# Editing an antibody against a DUF6922 domain-containing protein

Our target was a DUF6922 domain-containing protein: MVERMLKPGDKLPKKLRSLFWDYDLEAIDLEEDKVLIIRRVLSRGSVEDLKWLRRTIGDEEIKGFLLKTKGRGIEKRRLRFYGVIFGLPDKKVREWLKDPSRRIWDERCRG

We began with this antibody Fv, its heavy (HC) and light (LC) chains each numbered sequentially: VH: EVQLLESGGGLVQPGGSLRLSCAASGLTRNHSEMTWVRQAPGKGLEWVSGIDSKGDEIYYADSVKGRFTISRDNSKNTLYLQMNSLRAEDTAVYYCAKDRHTFYDITYWGQGTLVTVSS VL: DIQMTQSPSSLSASVGDRVTITCRSSQGTFDNNAWYQQKPEKAPQSLIYAAYFLHSGVPSRFSGSGSGTDFTLTISNLQPEDFATYYCQQALNRILTFGGGTKVEIK

Predicted complex (target, then binder):
Amino acid sequence: MVERMLKPGDKLPKKLRSLFWDYDLEAIDLEEDKVLIIRRVLSRGSVEDLKWLRRTIGDEEIKGFLLKTKGRGIEKRRLRFYGVIFGLPDKKVREWLKDPSRRIWDERCRG
Amino acid sequence: EVQLLESGGGLVQPGGSLRLSCAASGLTRNHSEMTWVRQAPGKGLEWVSGIDSKGDEIYYADSVKGRFTISRDNSKNTLYLQMNSLRAEDTAVYYCAKDRHTFYDITYWGQGTLVTVSS
Amino acid sequence: DIQMTQSPSSLSASVGDRVTITCRSSQGTFDNNAWYQQKPEKAPQSLIYAAYFLHSGVPSRFSGSGSGTDFTLTISNLQPEDFATYYCQQALNRILTFGGGTKVEIK
């Protein structure tokens, strides 16, 4: 049985404020908005933010996110790095990076 | 628990007006983006209008622009839809709904209120 | 505006079957795809958000896949309570668009 760190009503730490510039920070709930939080930390977060994410949510769930989304919205160097960290097969990551479905994300993302 | 309850539906003649209300409970003000979705009898779902938590950003389907006005009173936790110049094709069950700012999915639905536009 | 094509419009299936419902949009919508279940005379219920993720309390036999313009809802091991109408939803520029619906009927 895996003990989860997140609980209903848990608040986003203030140190992550810069990742959520387009939201009311106090409106973000760690459990309800978990998918958003994972995406923002993986796409824009620092190494310290990633350490926090791994402690708070856990590697298995982050890997599950990557497998479901195929890393869309995550820059290729970051995605390759996550492939190593979370044990994603290198062939699978290469297939994701070649998938045309990434184009809409790459064309509409702002740096 | 978020609970949404619509009211104000009824029978109205073409060209008439009607105001729908949605009483919300359990909303946090920071998670309270709201929308109206309608469903004509025997038909599918159609998005009508949305409003952000503060009432600053408002959006309408083309089919209702200029005729419908969405608004909210956050002191009463109430969402409104003012419907003017009603047409027969506006006949539908109108659902109040809370949507998620991040992914625009609807997280909670009201029970619906019927609006019938008929001469 | 986004044009949405949901297919099939209806299907017949037996308890235990795997069913697949597809939704295609005229424009790419990121992973802003959602799925809803509606039973007769009832409000819709939310199933899937962000293309892949289950709403709270939704059984794991429901799953979503796809990206861009093509999205799929799969129901594995169909149960008696799953006979309902299903709607996909896309969002672009804060405008929501629903598919035409798929009625899943008992064979």
């Amino acid at each position: 049985m895996v003990e989860r760190m997140l609980k209903p009503g848990d608040k986003l730490p203030k140190k992550l404020r810069s990742l959520f510039w387009d939201y009311d920070l106090e409106a973000i709930d760690l459990e309800e908005d978990k998918v958003l939080i994972i995406r923002r930390v993986l796409s824009r977060g620092s190494v310290e933010d990633l350490k926090w994410l791994r402690r708070t949510i856990g590697d298995e769930e982050i890997k599950g996110f990557l497998l479901k989304t195929k890393g869309r919205g995550i820059e290729k160097r970051r995605l390759r790095f996550y492939g190593v960290i979370f044990g994603l097969p290198d062939k699978k990551v290469r297939e994701w990076l070649k998938d045309p479905s990434r184009r809409i994300w790459d064309e509409r993302c702002r740096g | 628990e978020v609970q949404l309850l619509e009211s104000g539906g009824g029978l109205v003649q073409p060209g008439g007006s009607l105001r729908l209300s949605c009483a919300a409970s359990g909303l946090t003000r920071n998670h309270s983006e709201m929308t109206w979705v309608r469903q004509a009898p025997g038909k599918g779902l159609e998005w009508v209008s949305g409003i952000d938590s503060k009432g600053d950003e408002i959006y309408y389907a083309d089919s209702v622009k200029g005729r419908f006005t969405i608004s909210r009173d956050n002191s009463k936790n109430t969402l409104y839809l003012q419907m003017n110049s009603l047409r027969a094709e506006d006949t539908a069950v109108y659902y109040c709904a809370k949507d998620r700012h991040t992914f625009y999915d609807i997280t909670y639905w009201g029970q619906g209120t019927l609006v019938t536009v008929s001469s | 505006d986004i044009q949405m094509t949901q297919s099939p419009s209806s299907l017949s299936a037996s308890v235990g079957d795997r069913v697949t419902i597809t939704c295609r949009s005229s424009q790419g919508t990121f992973d802003n795809n959602a799925w809803y279940q509606q039973k007769p005379e009832k409000a819709p219920q939310s199933l899937i958000y962000a293309a892949y993720f289950l709403h709270s309390g939704v059984p794991s036999r429901f799953s979503g896949s796809g990206s861009g313009t093509d999205f799929t809802l799969t129901i594995s091991n169909l149960q008696p309570e799953d006979f309902a109408t299903y709607y996909c939803q896309q969002a672009l520029n804060r405008i929501l668009t629903f598919g035409g619906g798929t009625k899943v009927e008992i064979k």

Every structure and binding outcome here was computed rather than measured.

## LC F to V at position 53

Let's start in CDR-L2, where LC F53 rested against the target's V35, F65, K68 and T69. With valine there, predicted affinity went down. The binder settled differently, and LC V53 reached only the target's V35 and L36. Valine was probably too short to span the ring's patch. The starting design remained the parent.

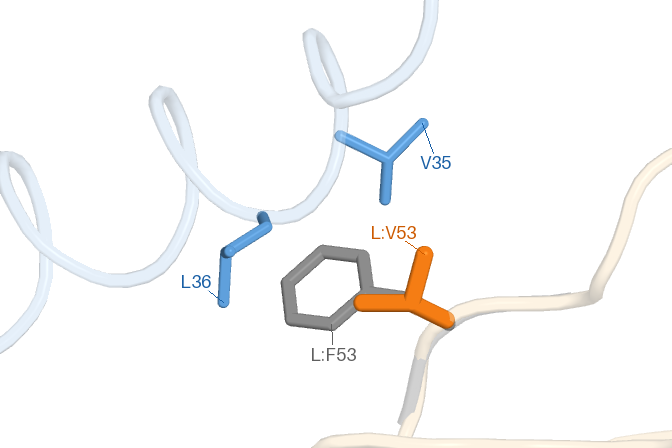
LC F to V at position 53 near target V35 and L36, with the old binder overlaid on the new pose, the old side chain gray, the new one orange and target residues blue. These views use one predicted model apiece and draw its polar contacts as dashes; some don't hold up in repeat predictions, and the text doesn't count them.

## HC R to N at position 100; LC F to Y at position 30

HC R100 hydrogen-bonded to the backbone of target E32, while LC F30 lay against target I104, W105 and R108. The predicted call on this pair: worse. Tyrosine kept the ring's contacts, but asparagine found no steady partner, and HC T102 lost its packing. Arginine's reach may have mattered, though neither edit was tested alone.

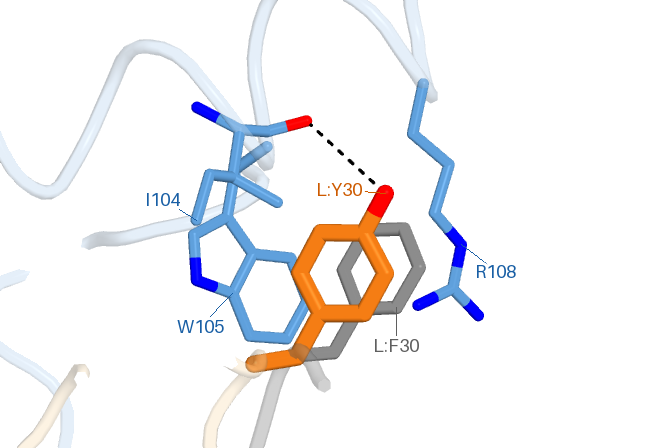
LC F to Y at position 30, with target I104, W105 and R108.

## LC Y to V at position 49

LC Y49, a framework residue, touched target V35. Put simply, valine was predicted to make this binder stick far less tightly. No reliable binding arrangement emerged. That seems a steep price for one neighbor, so the ring may also have supported the binder's nearby loops.

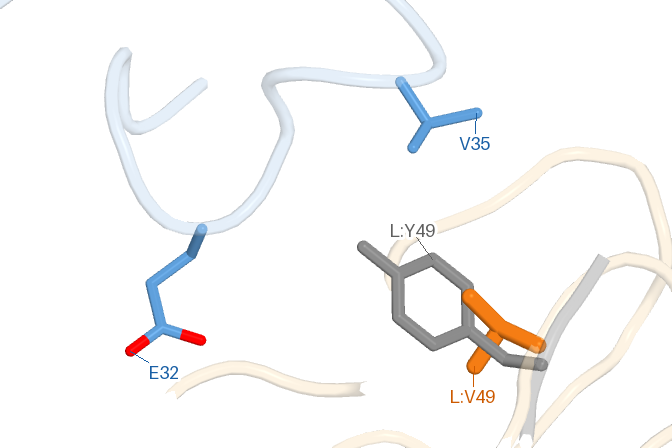
LC Y to V at position 49, with target E32 and V35.

## LC T to W at position 29

LC T29, in CDR-L1, only grazed target I104. The predicted consequence of tryptophan was weakened binding. The big ring merely brushed target R108, and LC S67 lost touch with target R72. Apparently the bulk found no pocket to fill.

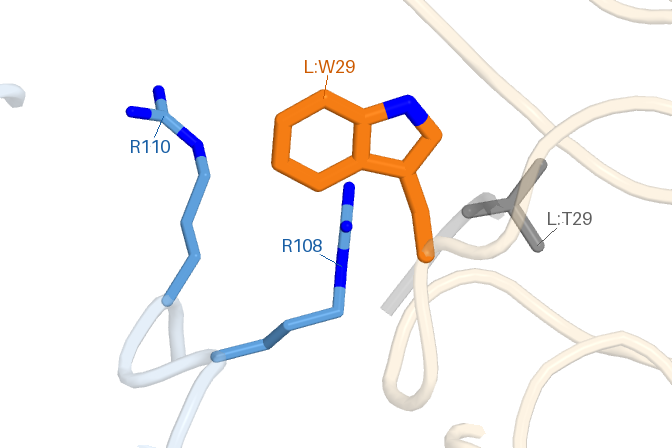
LC T to W at position 29 near target R108 and R110, with the old binder overlaid on the new pose.

## LC F to K at position 30, D to E at 31 and L to G at 92

LC F30 covered the target's I104, W105 and R108. Next door, LC D31 formed a salt bridge with target R39 and touched W105, while LC L92 had no stable partner. This variant's modelled grip was looser than the parent's.

Lysine lost R108, perhaps through charge repulsion. The longer glutamate paired with target R72 instead of R39, and glycine made no lasting contact. Any of the three could have contributed.

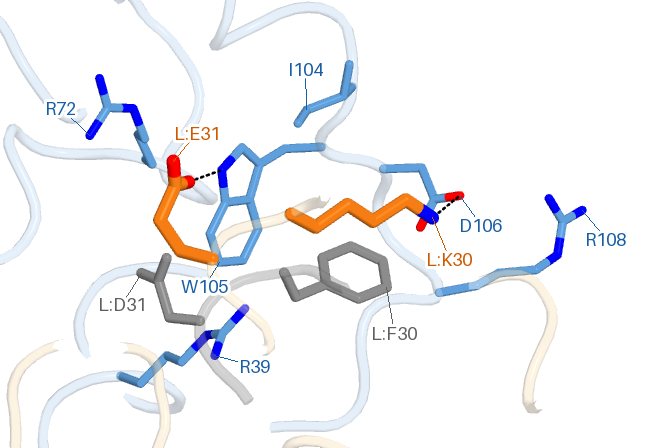
LC F to K at position 30 and D to E at 31, with target R39, R72, I104, W105 and R108.

## HC H to F at position 101; LC Y to I at position 52 and F to Y at 53

HC H101, in CDR-H3, leaned on target Y23. LC Y52 met target K68 and T69 and hydrogen-bonded to R72, beside the patch under LC F53. Predicted affinity fell sharply. The binder had no dependable placement, so we had no contacts to tell us which edit hurt.

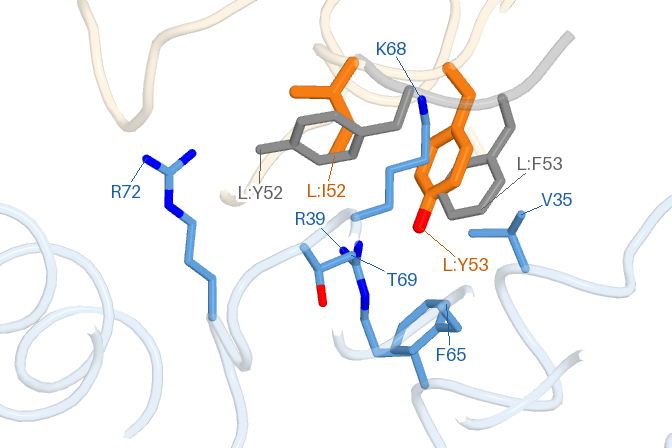
LC Y to I at position 52 and F to Y at 53, with target V35, F65, K68, T69 and R72.

## HC H to L at position 31; LC Y to L at position 52

HC H31, in CDR-H1, touched target A27 and I28 and hydrogen-bonded to A27's backbone. LC Y52 still held target K68, T69 and R72. The computed call here: better, and this design became the parent.

HC L31 only skimmed target E26 and A27. LC L52 gave up R72 but kept K68 and T69, adding a backbone hydrogen bond to K68. Leucine may have let that loop sit closer, but we could not divide the credit.

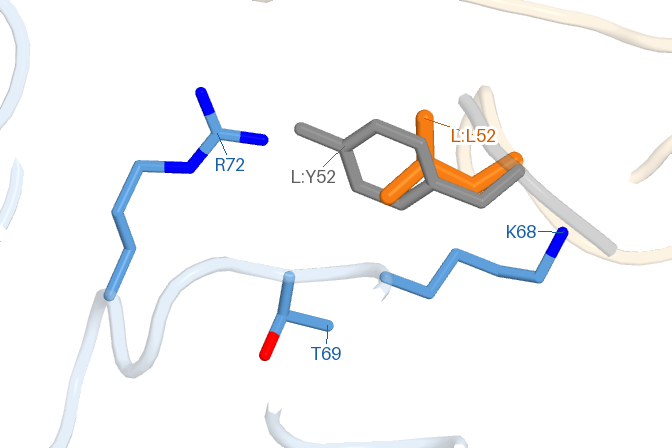
LC Y to L at position 52, with target K68, T69 and R72.

## HC R to E at position 100; LC D to Y at position 31

In the new parent, HC R100 lay along target E32 and bonded to its backbone, and LC D31 paired with target R39. These edits were expected to make the binder stick much less tightly. No convincing complex formed. Plausibly, glutamate repelled E32 while tyrosine left R39 without its countercharge.

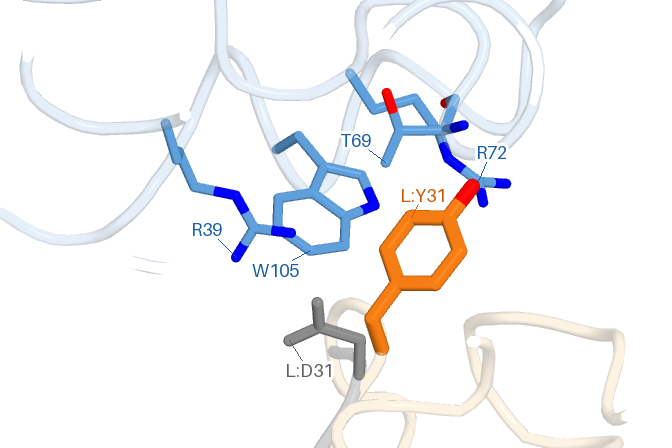
LC D to Y at position 31, overlaid on the earlier design's pose, with target R39, T69, R72 and W105.

## LC L to D at position 52 and F to N at 53

These neighbors shared target K68 and T69, with LC F53 also reaching V35 and F65. The modelled consequence was greatly weakened binding. The binder found no trustworthy position. Small polar side chains probably covered this partly greasy surface poorly, despite the nearby positive charges.

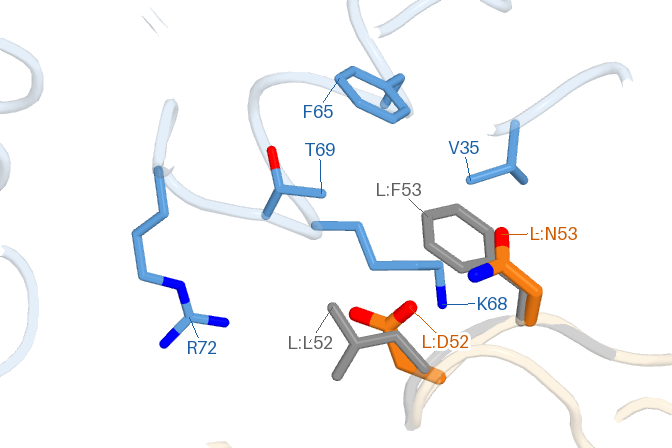
LC L to D at position 52 and F to N at 53, overlaid on the earlier design's pose, with target V35, F65, K68 and T69.

## HC K to W at position 54 and F to Q at 103; LC D to T at position 31

HC K54, in CDR-H2, just brushed target D24. HC F103 sat on target V35 and L36, and LC D31 bridged to target R39. The variant's predicted grip was far looser than before. Its placement was uncertain, but removing a hydrophobic ring and a salt bridge together offered a likely explanation.

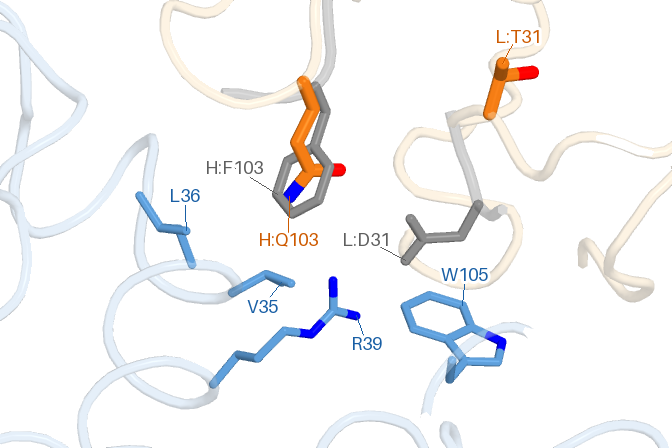
LC D to T at position 31 and HC F to Q at 103, overlaid on the earlier design's pose, with target V35, L36, R39 and W105.

## HC T to S at position 102

Now consider a single methyl group. HC T102 nestled against target Y23 and L36. With serine, computed affinity dropped. Serine hydrogen-bonded to Y23, but the binder shifted, and HC K98 and HC R100 lost their bonds to target E32. Threonine's methyl probably helped seat the whole loop.

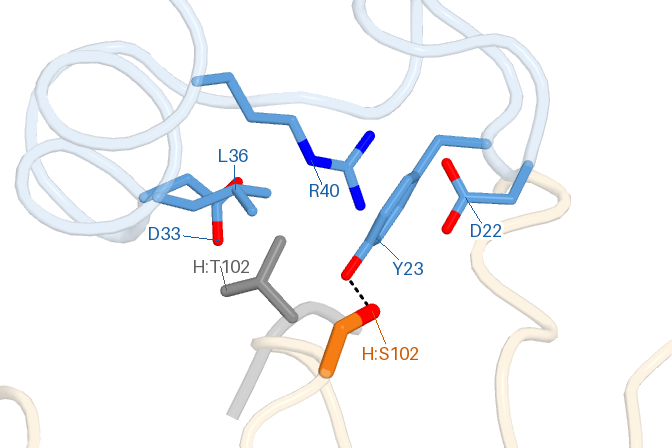
HC T to S at position 102, with target Y23, D33 and L36.

## HC H to Y at position 101

HC H101 touched target Y23 and hydrogen-bonded to the backbone of D24. The prediction for tyrosine: better, so we carried it forward into the parent.

HC Y101 kept both interactions and extended to target A27 and I28, while LC S67 picked up target W105. The larger ring seemed to fill spare room without sacrificing the hydrogen bond. Phenylalanine, tried earlier, lacks that polar tip, but its companion edits prevented a clean comparison.

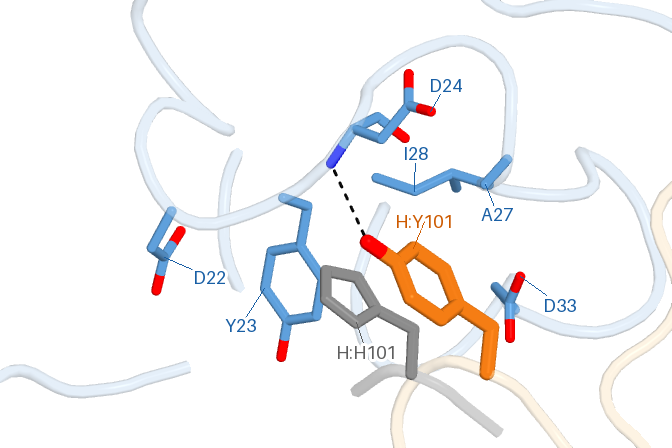
HC H to Y at position 101, with target Y23, D24, A27 and I28.

## HC L to R at position 31; LC Y to W at position 49

By now HC L31 had no steady partner, while LC Y49 still met target V35. In short, the pair was predicted to make the binder stick far less tightly. No clear docking emerged. Since valine alone had also been costly at LC 49, that site may need tyrosine's particular shape, though arginine could share the blame.

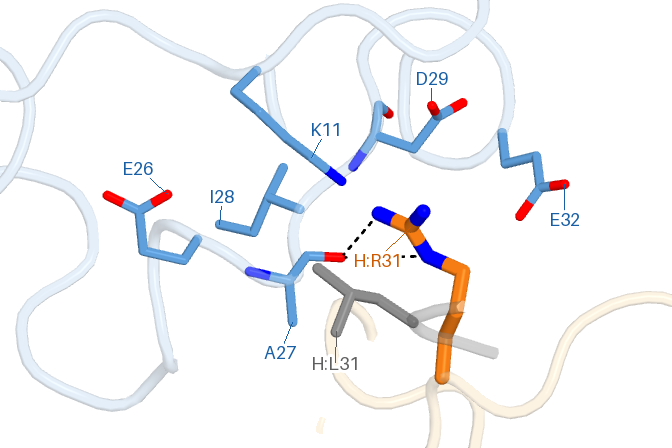
HC L to R at position 31, with target E26, A27, I28 and D29.

## HC R to K at position 29; LC Y to N at position 49

HC R29, in CDR-H1, touched target G9 and hydrogen-bonded to the backbone of E26. LC Y49 lay against target V35. The expected consequence was much weaker binding. Again the complex was poorly defined. Losing tyrosine's ring might have been enough, but lysine also offers fewer hydrogen-bond donors than arginine.

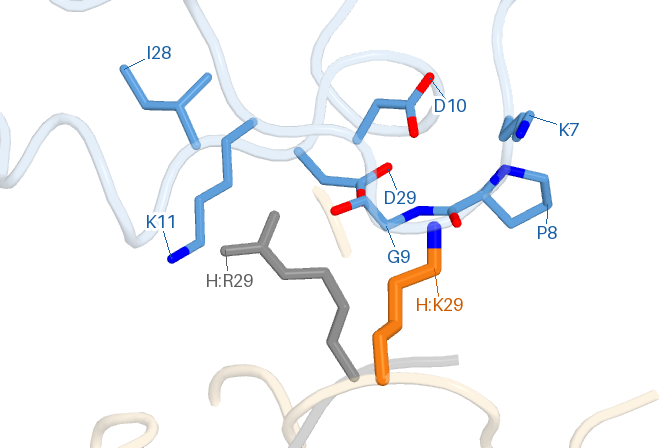
HC R to K at position 29, overlaid on the earlier design's pose, with target P8, G9 and D29.

## HC S to Y at position 53, D to L at 99 and T to N at 107

HC S53, in CDR-H2, and HC D99, in CDR-H3, had no lasting target contacts, and HC T107 only grazed target E32. This variant's predicted grip was tighter than before, making it the parent.

HC Y53 lay against target D24 and A27 and hydrogen-bonded to D24. HC N107 bonded to E32, and HC T102 gained a backbone bond to target D33. HC L99 still had no steady partner. Offering hydrogen bonds to this acidic stretch, while shedding a negative charge, probably suited it, though no edit was isolated.

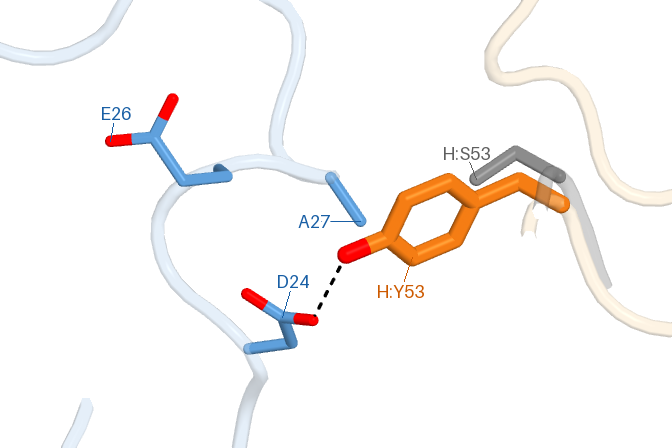
HC S to Y at position 53, with target D24, E26 and A27.

## What this target wants from a binder

That last design was the best overall, with far better predicted binding than the start and a confidently modelled interface. It carried HC L31, Y53, L99, Y101 and N107, plus LC L52.

Its sequence was: VH: EVQLLESGGGLVQPGGSLRLSCAASGLTRNLSEMTWVRQAPGKGLEWVSGIDYKGDEIYYADSVKGRFTISRDNSKNTLYLQMNSLRAEDTAVYYCAKLRYTFYDINYWGQGTLVTVSS VL: DIQMTQSPSSLSASVGDRVTITCRSSQGTFDNNAWYQQKPEKAPQSLIYAALFLHSGVPSRFSGSGSGTDFTLTISNLQPEDFATYYCQQALNRILTFGGGTKVEIK

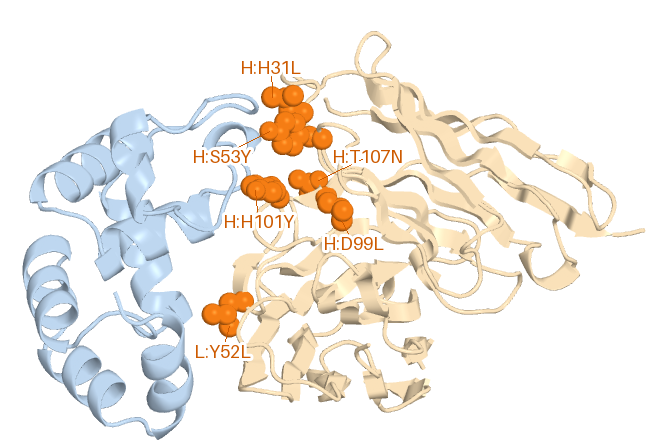
The final complex, with the target pale blue, the binder pale orange and side chains that differ from the start as orange spheres.

So what did the predictions favor? Around target V35, L36 and F65, they favored aromatic cover from LC Y49, LC F53 and HC F103, with LC L52 alongside on K68 and T69. The best design also kept LC F30 against target W105 and the short acid LC D31 opposite R39.

Along the target's acidic stretch from Y23 to D33, they favored packing combined with hydrogen bonding, most clearly from HC Y101 and HC T102. HC Y53 and N107 added polar contacts, and positively charged HC R29, K98 and R100 faced target D29 and E32.

They argued against shrinking LC Y49, LC F53 or HC T102, and against tryptophan at LC 29. Less certainly, because those edits came in groups, they discouraged giving up the charge at HC 100 or LC 31, or making the hydrophobic contacts polar.